Biochemist: The target is a DUF2493 domain-containing protein from Rhodocyclales.

Target sequence: MRVIIAGSRAATNEQVLKALGSCPWSGLISCVVCGGARGADEFGAEWAREHKLEVAMYPADWKRYGRRAGPMRNKLMAENADGLIAVWDGGSRGTLNMLDTALQLGLRIFLLRTDLALFWEAPASGVREEAWEFAEERAAIMEFAGDLDTQQAELQAGLEARQRYAPPTINGDEK

Starting minibinder: SEEEDDKELEKAIKSGDPEAIKRQLNKMQRRIEESLSGVKSEKERKKLFSKKMAELFRKFNRMVDKAKQ

Structure prediction before any mutation:
């Protein structure tokens, strides 16, 4: 599964790792979608490299688009992802935009809201819900058959779901 | 009712108890699901659910911001 890891600039590596460790579907991640910002974005990319996972970079073009660059990049990420793991201080507008965009597109969400010490989750919907259901069922079958342990089964299932449920190409009418 | 749910969410936020907030948010998510049971199209039901969840999230954030003032 392709998962965005994002958060407030003040988010610590410990908070990002706590979100990943508490997230029940983090084992299905096969690609981390990264916005290139400091903080949670960097820590998510480092986590992916340490786990030998693909990182897909979506940098914002501030020079070309100014203050629109962040929201434009966030929409592109959400269109090319299945889930979002976010660490949010309750104040960051960039992280709020990422969360709001992911919710509107029906991404699976796992949020650590650090100002409230609160975990919050939203289920996937639409085609993304089907992809997540396929991945989870597939992982359970492979683990039950005894050929793979939990970690191997989930990684393979996440890869198979990516292949079967490829995200739509960018629907940008402009390039 | 929606008004009762909102009052309970506001109370939970003011209490500062993350578990009380989580329980009330889960209850409100379940009510959204129940409110859509009459929508016959599965595709339309899922689309409306995503919209309602985004609205709940924005409402929750506004309530938290107000409580911090």
């Amino acid at each position: 599964m392709r998962v965005i890891i994002a958060g407030s600039r003040a988010a610590t590596n410990e908070q990002v790792l706590k979100a990943l460790g508490s997230c029940p579907w983090s084992g299905l991640i096969s690609c981390v979608v990264c916005g290139g910002a400091r903080g949670a974005d960097e820590f998510g990319a480092e986590w992916a490299r340490e786990h030998k996972l693909e990182v897909a970079m979506y940098p914002a073009d501030w020079k070309r688009y100014g203050r629109r660059a962040g929201p434009m990049r966030n929409k592109l990420m959400a269109e090319n992802a299945d889930g979002l793991i976010a660490v949010w201080d309750g104040g960051s507008r960039g992280t709020l935009n990422m969360l709001d965009t992911a919710l509107q597109l029906g991404l699976r969400i796992f949020l650590l809201r650090t100002d409230l010490a609160l975990f919050w989750e939203a289920p996937a919907s639409g085609v993304r819900e089907e992809a997540w259901e396929f991945a989870e069922e597939r992982a359970a079958i492979m683990e039950f058959a005894g050929d793979l342990d939990t970690q191997q089964a989930e990684l393979q299932a996440g890869l198979e779901a990516r292949q079967r449920y490829a995200p739509p190409t960018i629907n940008g009418d402009e390039k | 009712s929606e008004e009762e749910d909102d009052k309970e969410l506001e109370k939970a936020i003011k209490s500062g108890d993350p578990e009380a907030i989580k329980r009330q948010l889960n209850k409100m998510q379940r009510r959204i699901e129940e409110s859509l049971s009459g929508v016959k199209s599965e595709k339309e039901r899922k689309k409306l659910f995503s919209k309602k969840m985004a609205e709940l999230f924005r409402k929750f954030n506004r309530m938290v911001d107000k409580a911090k003032q």

Structural biologist: All structures and binding outcomes here are computed predictions, not measurements.

Biochemist: The first trial is K22F/L25H, in binder helix 2, where K22 grazes target L118 and L25 grazes target W120. Is it an upgrade?

Structural biologist: No, it's a large predicted downgrade, with no reliable pose. Such light contacts don't explain why.

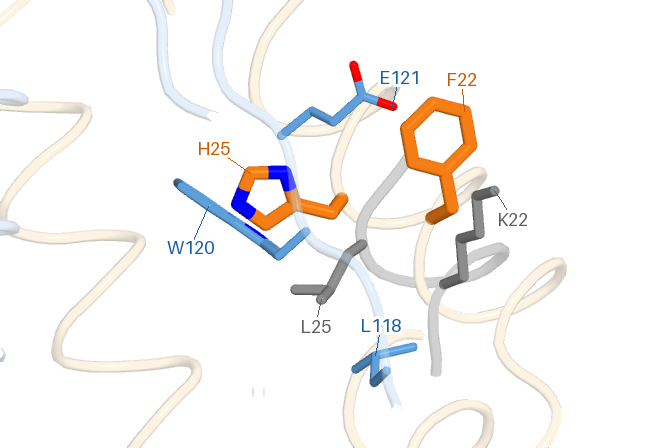
K22F/L25H near target L118, W120 and E121, with old side chains gray, new ones orange and target residues blue. Each close-up shows one of several predicted models, with close polar atoms joined by dashes; the text goes by what most predictions agree on, which may be fewer bonds.

Biochemist: Tell me if Q29K/F57K/F60I compromises binding. Q29 brushes target E121. In helix 3, F57 sits among target W88, L99, L103, L111 and W120, and F60 meets target L116 and L118.

Structural biologist: Yes, severely: the prediction finds no convincing complex. Burying lysine's charge in that hydrophobic pocket is a likely cause.

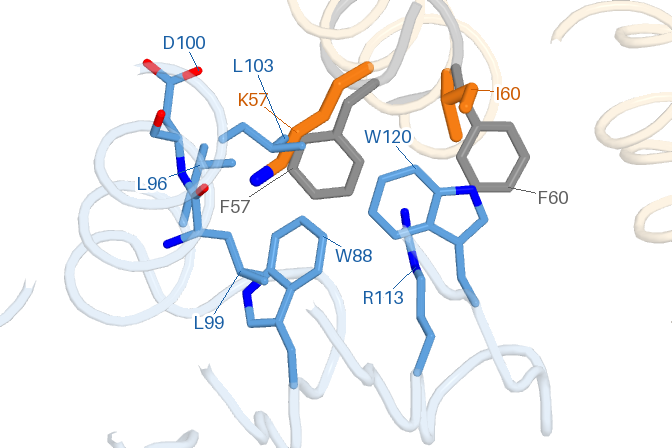
F57K/F60I on the earlier pose, near target W88, L103, R113 and W120.

Biochemist: Does F57K/V64F favour binding? It changes that pocket residue and V64, which rests against target R113 and L116.

Structural biologist: It strongly disfavours predicted binding, and the pose is uncertain. The lysine is suspect again, though phenylalanine may also crowd position 64.

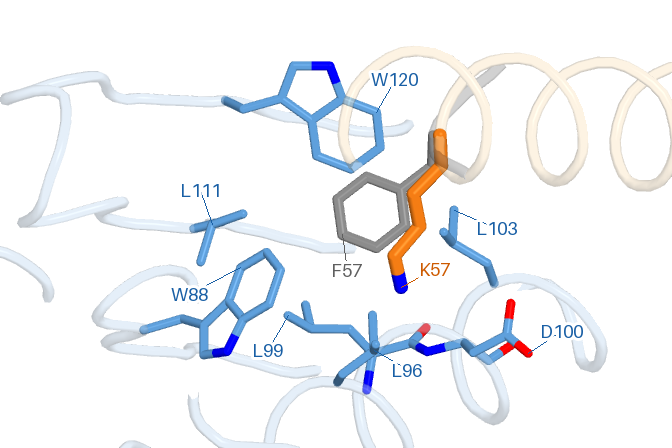
F57K on the earlier pose, among target W88, L103, L111 and W120.

Biochemist: What is the impact of L25R/Q29M/F60I? L25 and Q29 skim target W120 and E121, while F60 lies on the target's two leucines.

Structural biologist: Predicted binding falls sharply, with no dependable pose. Arginine may suit the helix's greasy face poorly, but no swap is isolated.

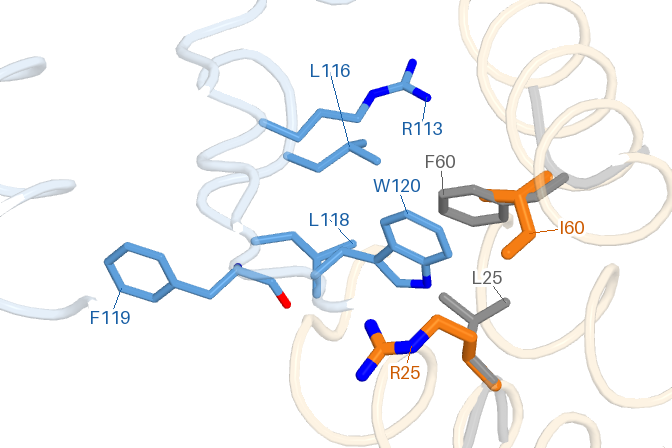
L25R/F60I on the earlier pose, near target L116, L118 and W120.

Biochemist: Should R58M/F60Y be avoided? R58 forms a salt bridge with target D100, and F60 covers target L116 and L118.

Structural biologist: Yes, predicted binding drops steeply, with no trustworthy placement. Methionine cannot make that bridge, and tyrosine may push a hydroxyl against the leucines.

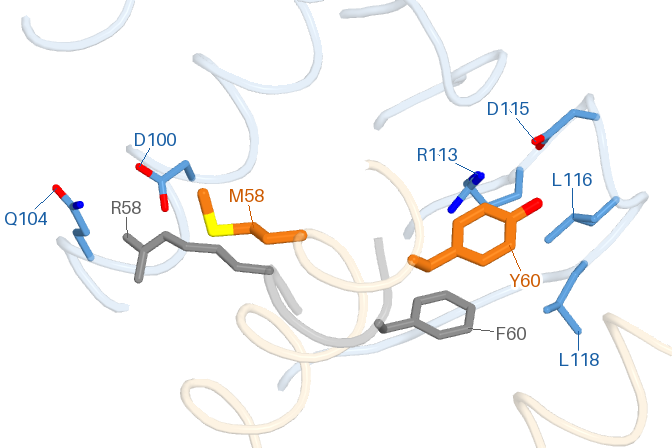
R58M/F60Y near target D100, L116 and L118.

Biochemist: Is A54I/V64I an upgrade? A54 just reaches target L103, and V64 contacts target R113 and L116.

Structural biologist: No, it's a major predicted downgrade. I54 packs against target L103 and Q104, but I64 keeps only target L116, and binder F57 loses target L111. The added bulk may unseat the helix.

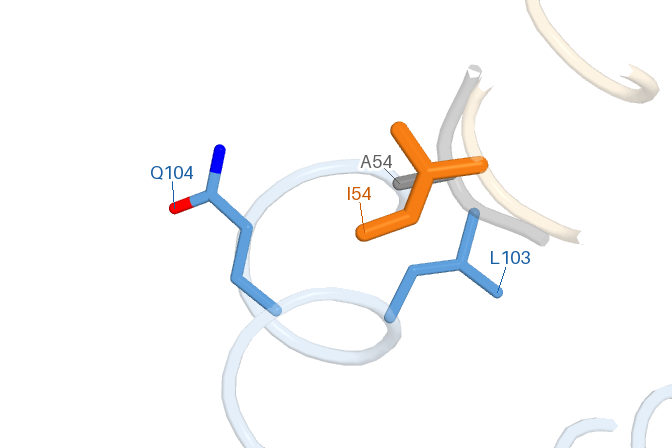
A54I beside target L103 and Q104.

Biochemist: Does F49Y/R58F/N61R compromise binding? F49 leans on target P123, R58 pairs with target D100, and N61 touches target W88 and hydrogen-bonds to target R113.

Structural biologist: Yes, heavily in the prediction, which settles on no pose. Losing the salt bridge and placing arginine beside target R113 could both hurt.

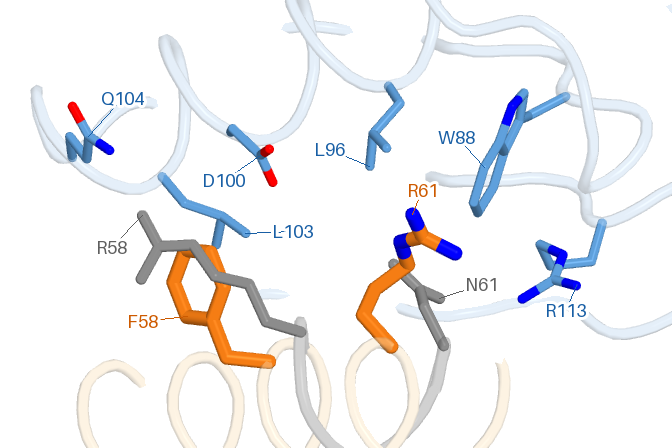
R58F/N61R near target W88, D100 and R113.

Biochemist: Comment on K22E/K46R. K22 grazes target L118, and K46, in helix 3, forms a salt bridge with target E129.

Structural biologist: It favours predicted binding and becomes the working design. E22 brushes target L118 and F119, while R46 trades the bridge for packing on target S125. Binder Q29 now packs against and hydrogen-bonds to target W120, which may explain the gain, though neither swap can claim it alone.

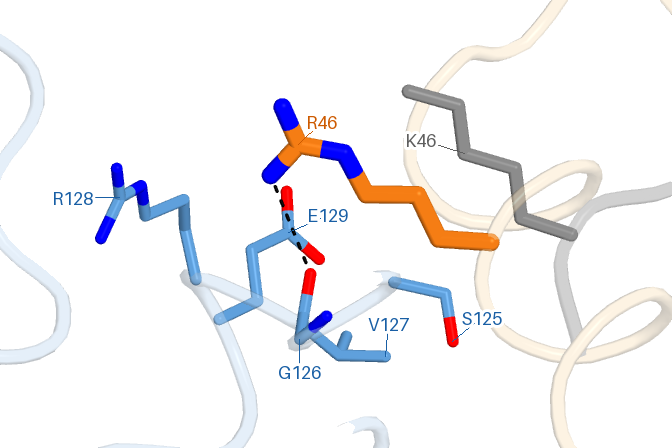
K46R beside target S125 through E129.

Biochemist: How does F60Y/N61R affect binding? F60 lies on target L116 and L118, and N61 bonds to target R113.

Structural biologist: Predicted strength plunges, and no pose is credible. Each swap has appeared in another unsuccessful combination, so a misplaced hydroxyl and charge repulsion both remain plausible.

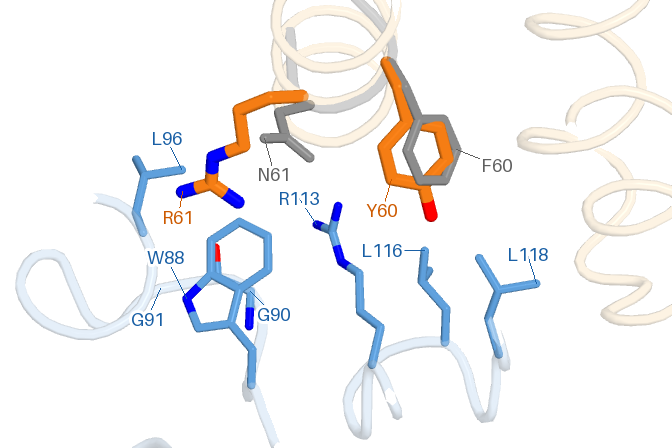
F60Y/N61R on the earlier pose, near target R113, L116 and L118.

Biochemist: Should we avoid K7E/A54T/R58L? K7, in helix 1, makes no lasting contact, A54 skims target L103, and R58 pairs with target D100.

Structural biologist: Yes, predicted binding is far weaker. E7 and L58 make no stable contacts, T54 only grazes target D100, L103 and Q104, and binder R46 leaves target S125. Nothing seems to replace the salt bridge.

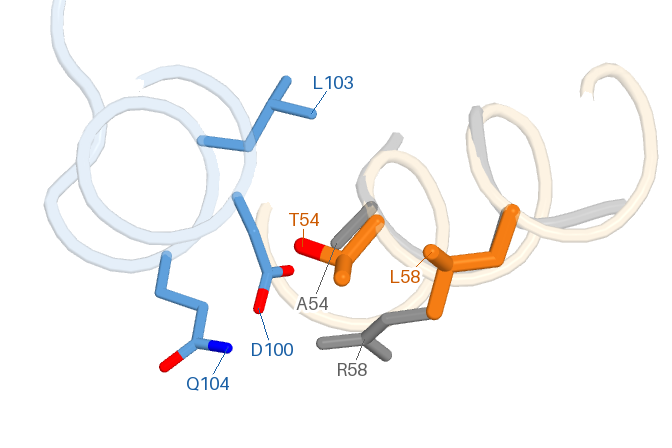
A54T/R58L near target D100, L103 and Q104.

Biochemist: Is E22M/L25M/F57W an upgrade? E22 brushes target L118 and F119, L25 now packs against target W120, and F57 fills its pocket, which includes target L96.

Structural biologist: No, it's a steep predicted downgrade. M22 packs more closely and W57 keeps the pocket contacts, but M25 and binder Q29 loosen from target W120, and binder M53 loses target A122. Weaker packing around that tryptophan may outweigh the gains.

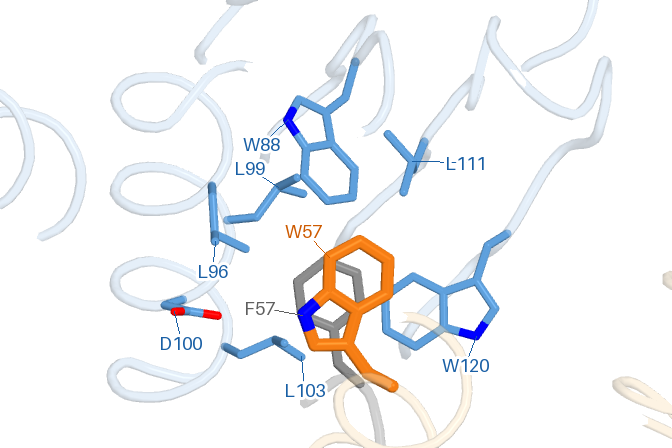
F57W among target W88, L96, L103, L111 and W120.

Biochemist: Tell me if K43A/V64L compromises binding. K43 rests on target E129, and V64 on target R113 and L116.

Structural biologist: Yes, predicted binding suffers greatly. A43 loses contact, and L64 keeps only target L116, which binder F60 no longer packs against. The longer leucine may displace its neighbour.

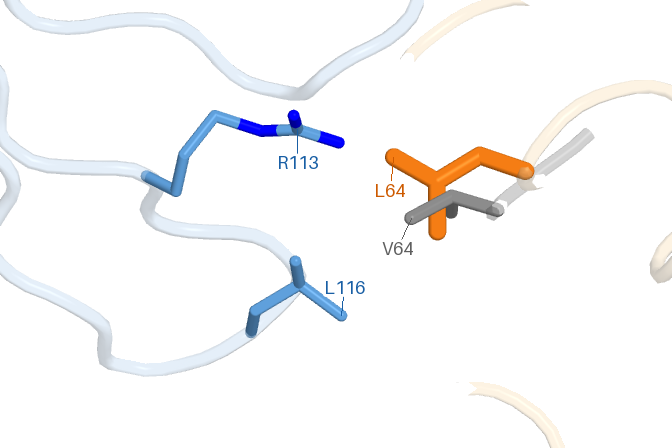
V64L beside target R113 and L116.

Biochemist: Does S50A/A54T/F60L favour or disfavour binding? S50 hydrogen-bonds to target S125, A54 grazes target L103, and F60 covers target L116 and L118.

Structural biologist: It favours predicted binding, so this is the new working design. The pose shifts: A50 packs against target L103 and Q104, T54 meets target L96 and hydrogen-bonds to target D100, and L60 keeps target L116. Binder E42 and R46 bond to the backbone of target G126 and Q104, respectively. Together, the swaps seem to seat helix 3 better against the target's helix.

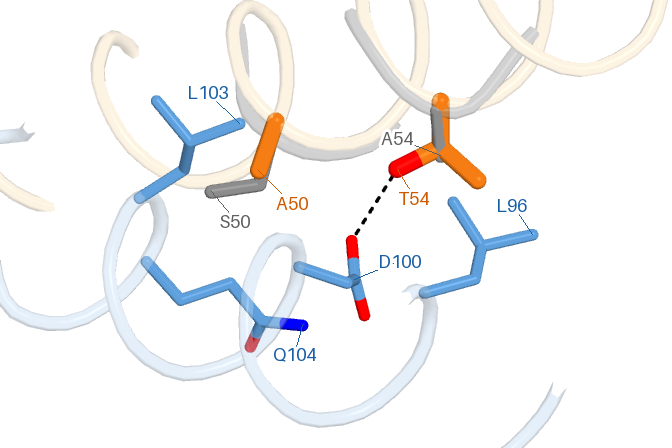
S50A/A54T near target L96, D100, L103 and Q104, with the old binder overlaid on the new pose.

Biochemist: Identify the impact of A50S/K52R/T54A. A50 touches target L103 and Q104, K52 has no steady partner, and T54 holds target L96 and D100.

Structural biologist: Predicted strength decreases sharply as the pose moves. S50 skims target S125, A54 meets target L103, and R52 stays free. Binder E42 and R46 lose their backbone bonds, suggesting that positions 50 and 54 help set the seating.

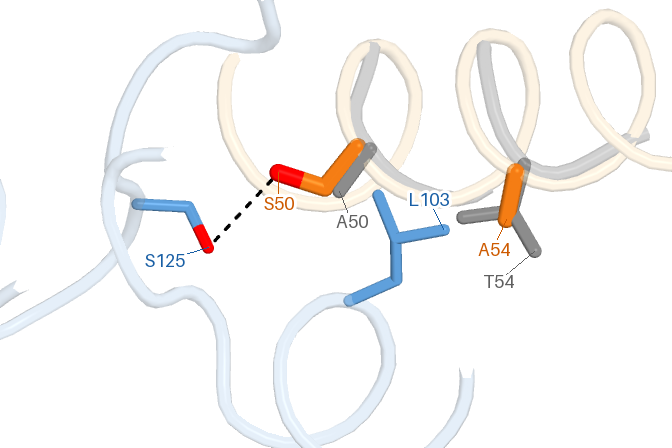
A50S/T54A near target L103 and S125, with the old binder overlaid on the new pose.

Biochemist: Should E22T/K47I/A50V be avoided? E22 brushes target L118 and F119, K47 grazes target Q104, and A50 nestles against target L103 and Q104.

Structural biologist: Yes, predicted binding drops. T22 changes little, I47 loses contact, and V50 keeps only target Q104. The pose shifts and those backbone bonds go, perhaps because valine is too bulky here.

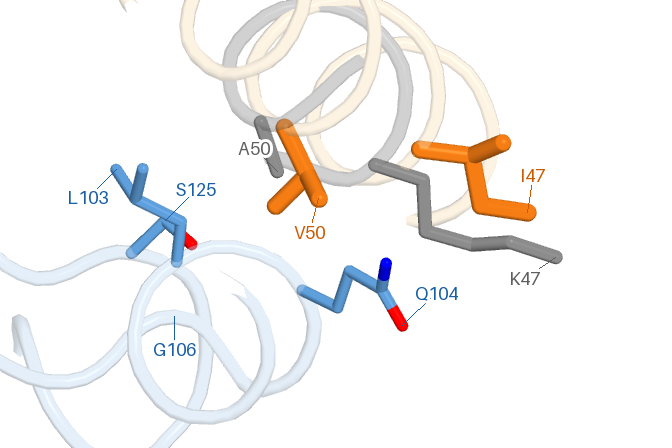
K47I/A50V near target L103, Q104 and S125, with the old binder overlaid on the new pose.

Biochemist: Is R46K/T54A an upgrade? R46 bonds to the backbone of target Q104, and T54 engages target L96 and D100.

Structural biologist: No, it's a large predicted downgrade. In a shifted pose, K46 forms salt bridges with target E129 and E133, A54 merely skims target L103, and binder Q29 releases target W120. The bridges apparently cannot repay those losses.

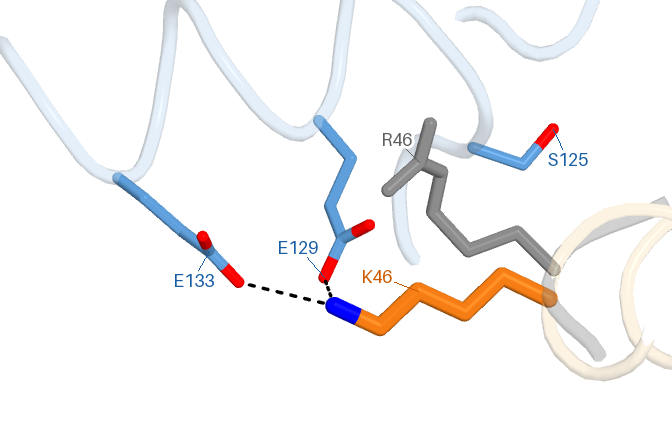
R46K near target S125, E129 and E133, with the old binder overlaid on the new pose.

Biochemist: Does L60Q/N61W compromise binding? L60 touches target L116, and N61 hydrogen-bonds to target R113 and the backbone of target G90.

Structural biologist: Yes, predicted binding is much weaker. Q60 keeps target L116 and bonds to target R113, while W61 lies on target G90 and G91 without asparagine's bonds. Binder F57 loses target L111, so the large ring may disturb the fit.

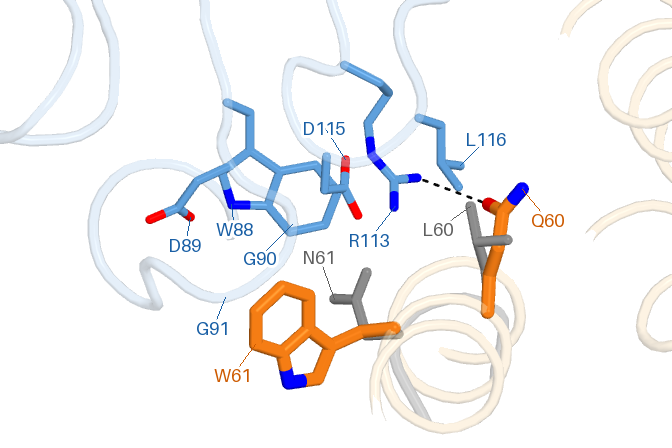
L60Q/N61W near target G90, G91, R113 and L116.

Biochemist: Comment on L25I/M53I/T54I. L25 now grazes target L118, M53 packs against target W120, and T54 holds target L96 and D100.

Structural biologist: It neither favours nor disfavours predicted binding, so the working design stays. I25 brushes target W120, I53 adds target L103, and I54 packs against both of threonine's partners. The hydroxyl seems dispensable here, perhaps offset by new bonds from binder E22 and Q29 to the target's backbone.

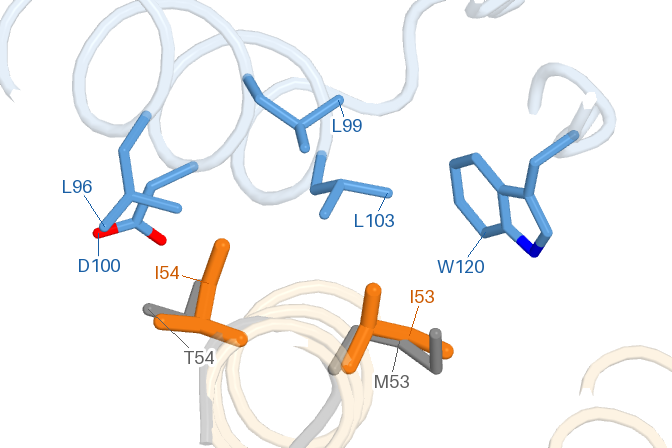
M53I/T54I near target L96, D100, L103 and W120.

Biochemist: Which design is best overall?

Structural biologist: The one carrying K22E/K46R/S50A/A54T/F60L, predicted to bind far better than the start, with a confident interface.

Final sequence: SEEEDDKELEKAIKSGDPEAIERQLNKMQRRIEESLSGVKSEKERRKLFAKKMTELFRKLNRMVDKAKQ

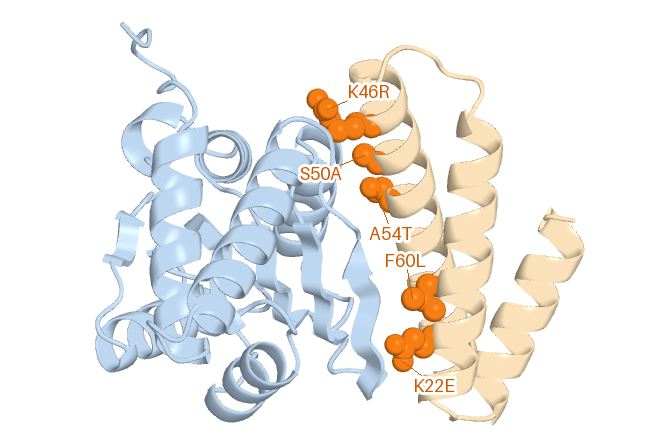
The final complex, target pale blue and binder pale orange, with changed side chains as orange spheres.

Biochemist: What does this target want from a binder?

Structural biologist: The predictions favour a largely hydrophobic face on helix 3: phenylalanine at 57 among target W88, L96, L111 and W120, methionine or isoleucine at 53 on target W120, and leucine at 60 with valine at 64 on target L116. Against the target's helix, they favour F49, a small alanine at 50 and a branched residue at 54, threonine or, in the shifted pose, isoleucine.

Around that core, binder Q29 bonds to target W120, E42 and R46 to the target's backbone, and N61 to target G90 and R113. Binder P18 and I21 cover target A117 and L118.

The predictions disfavour combinations with lysine or tryptophan at 57, tyrosine, isoleucine or glutamine at 60, bulky residues at 61 or 64, or a replacement for R58. Every trial changes several residues, so these individual preferences remain inferences.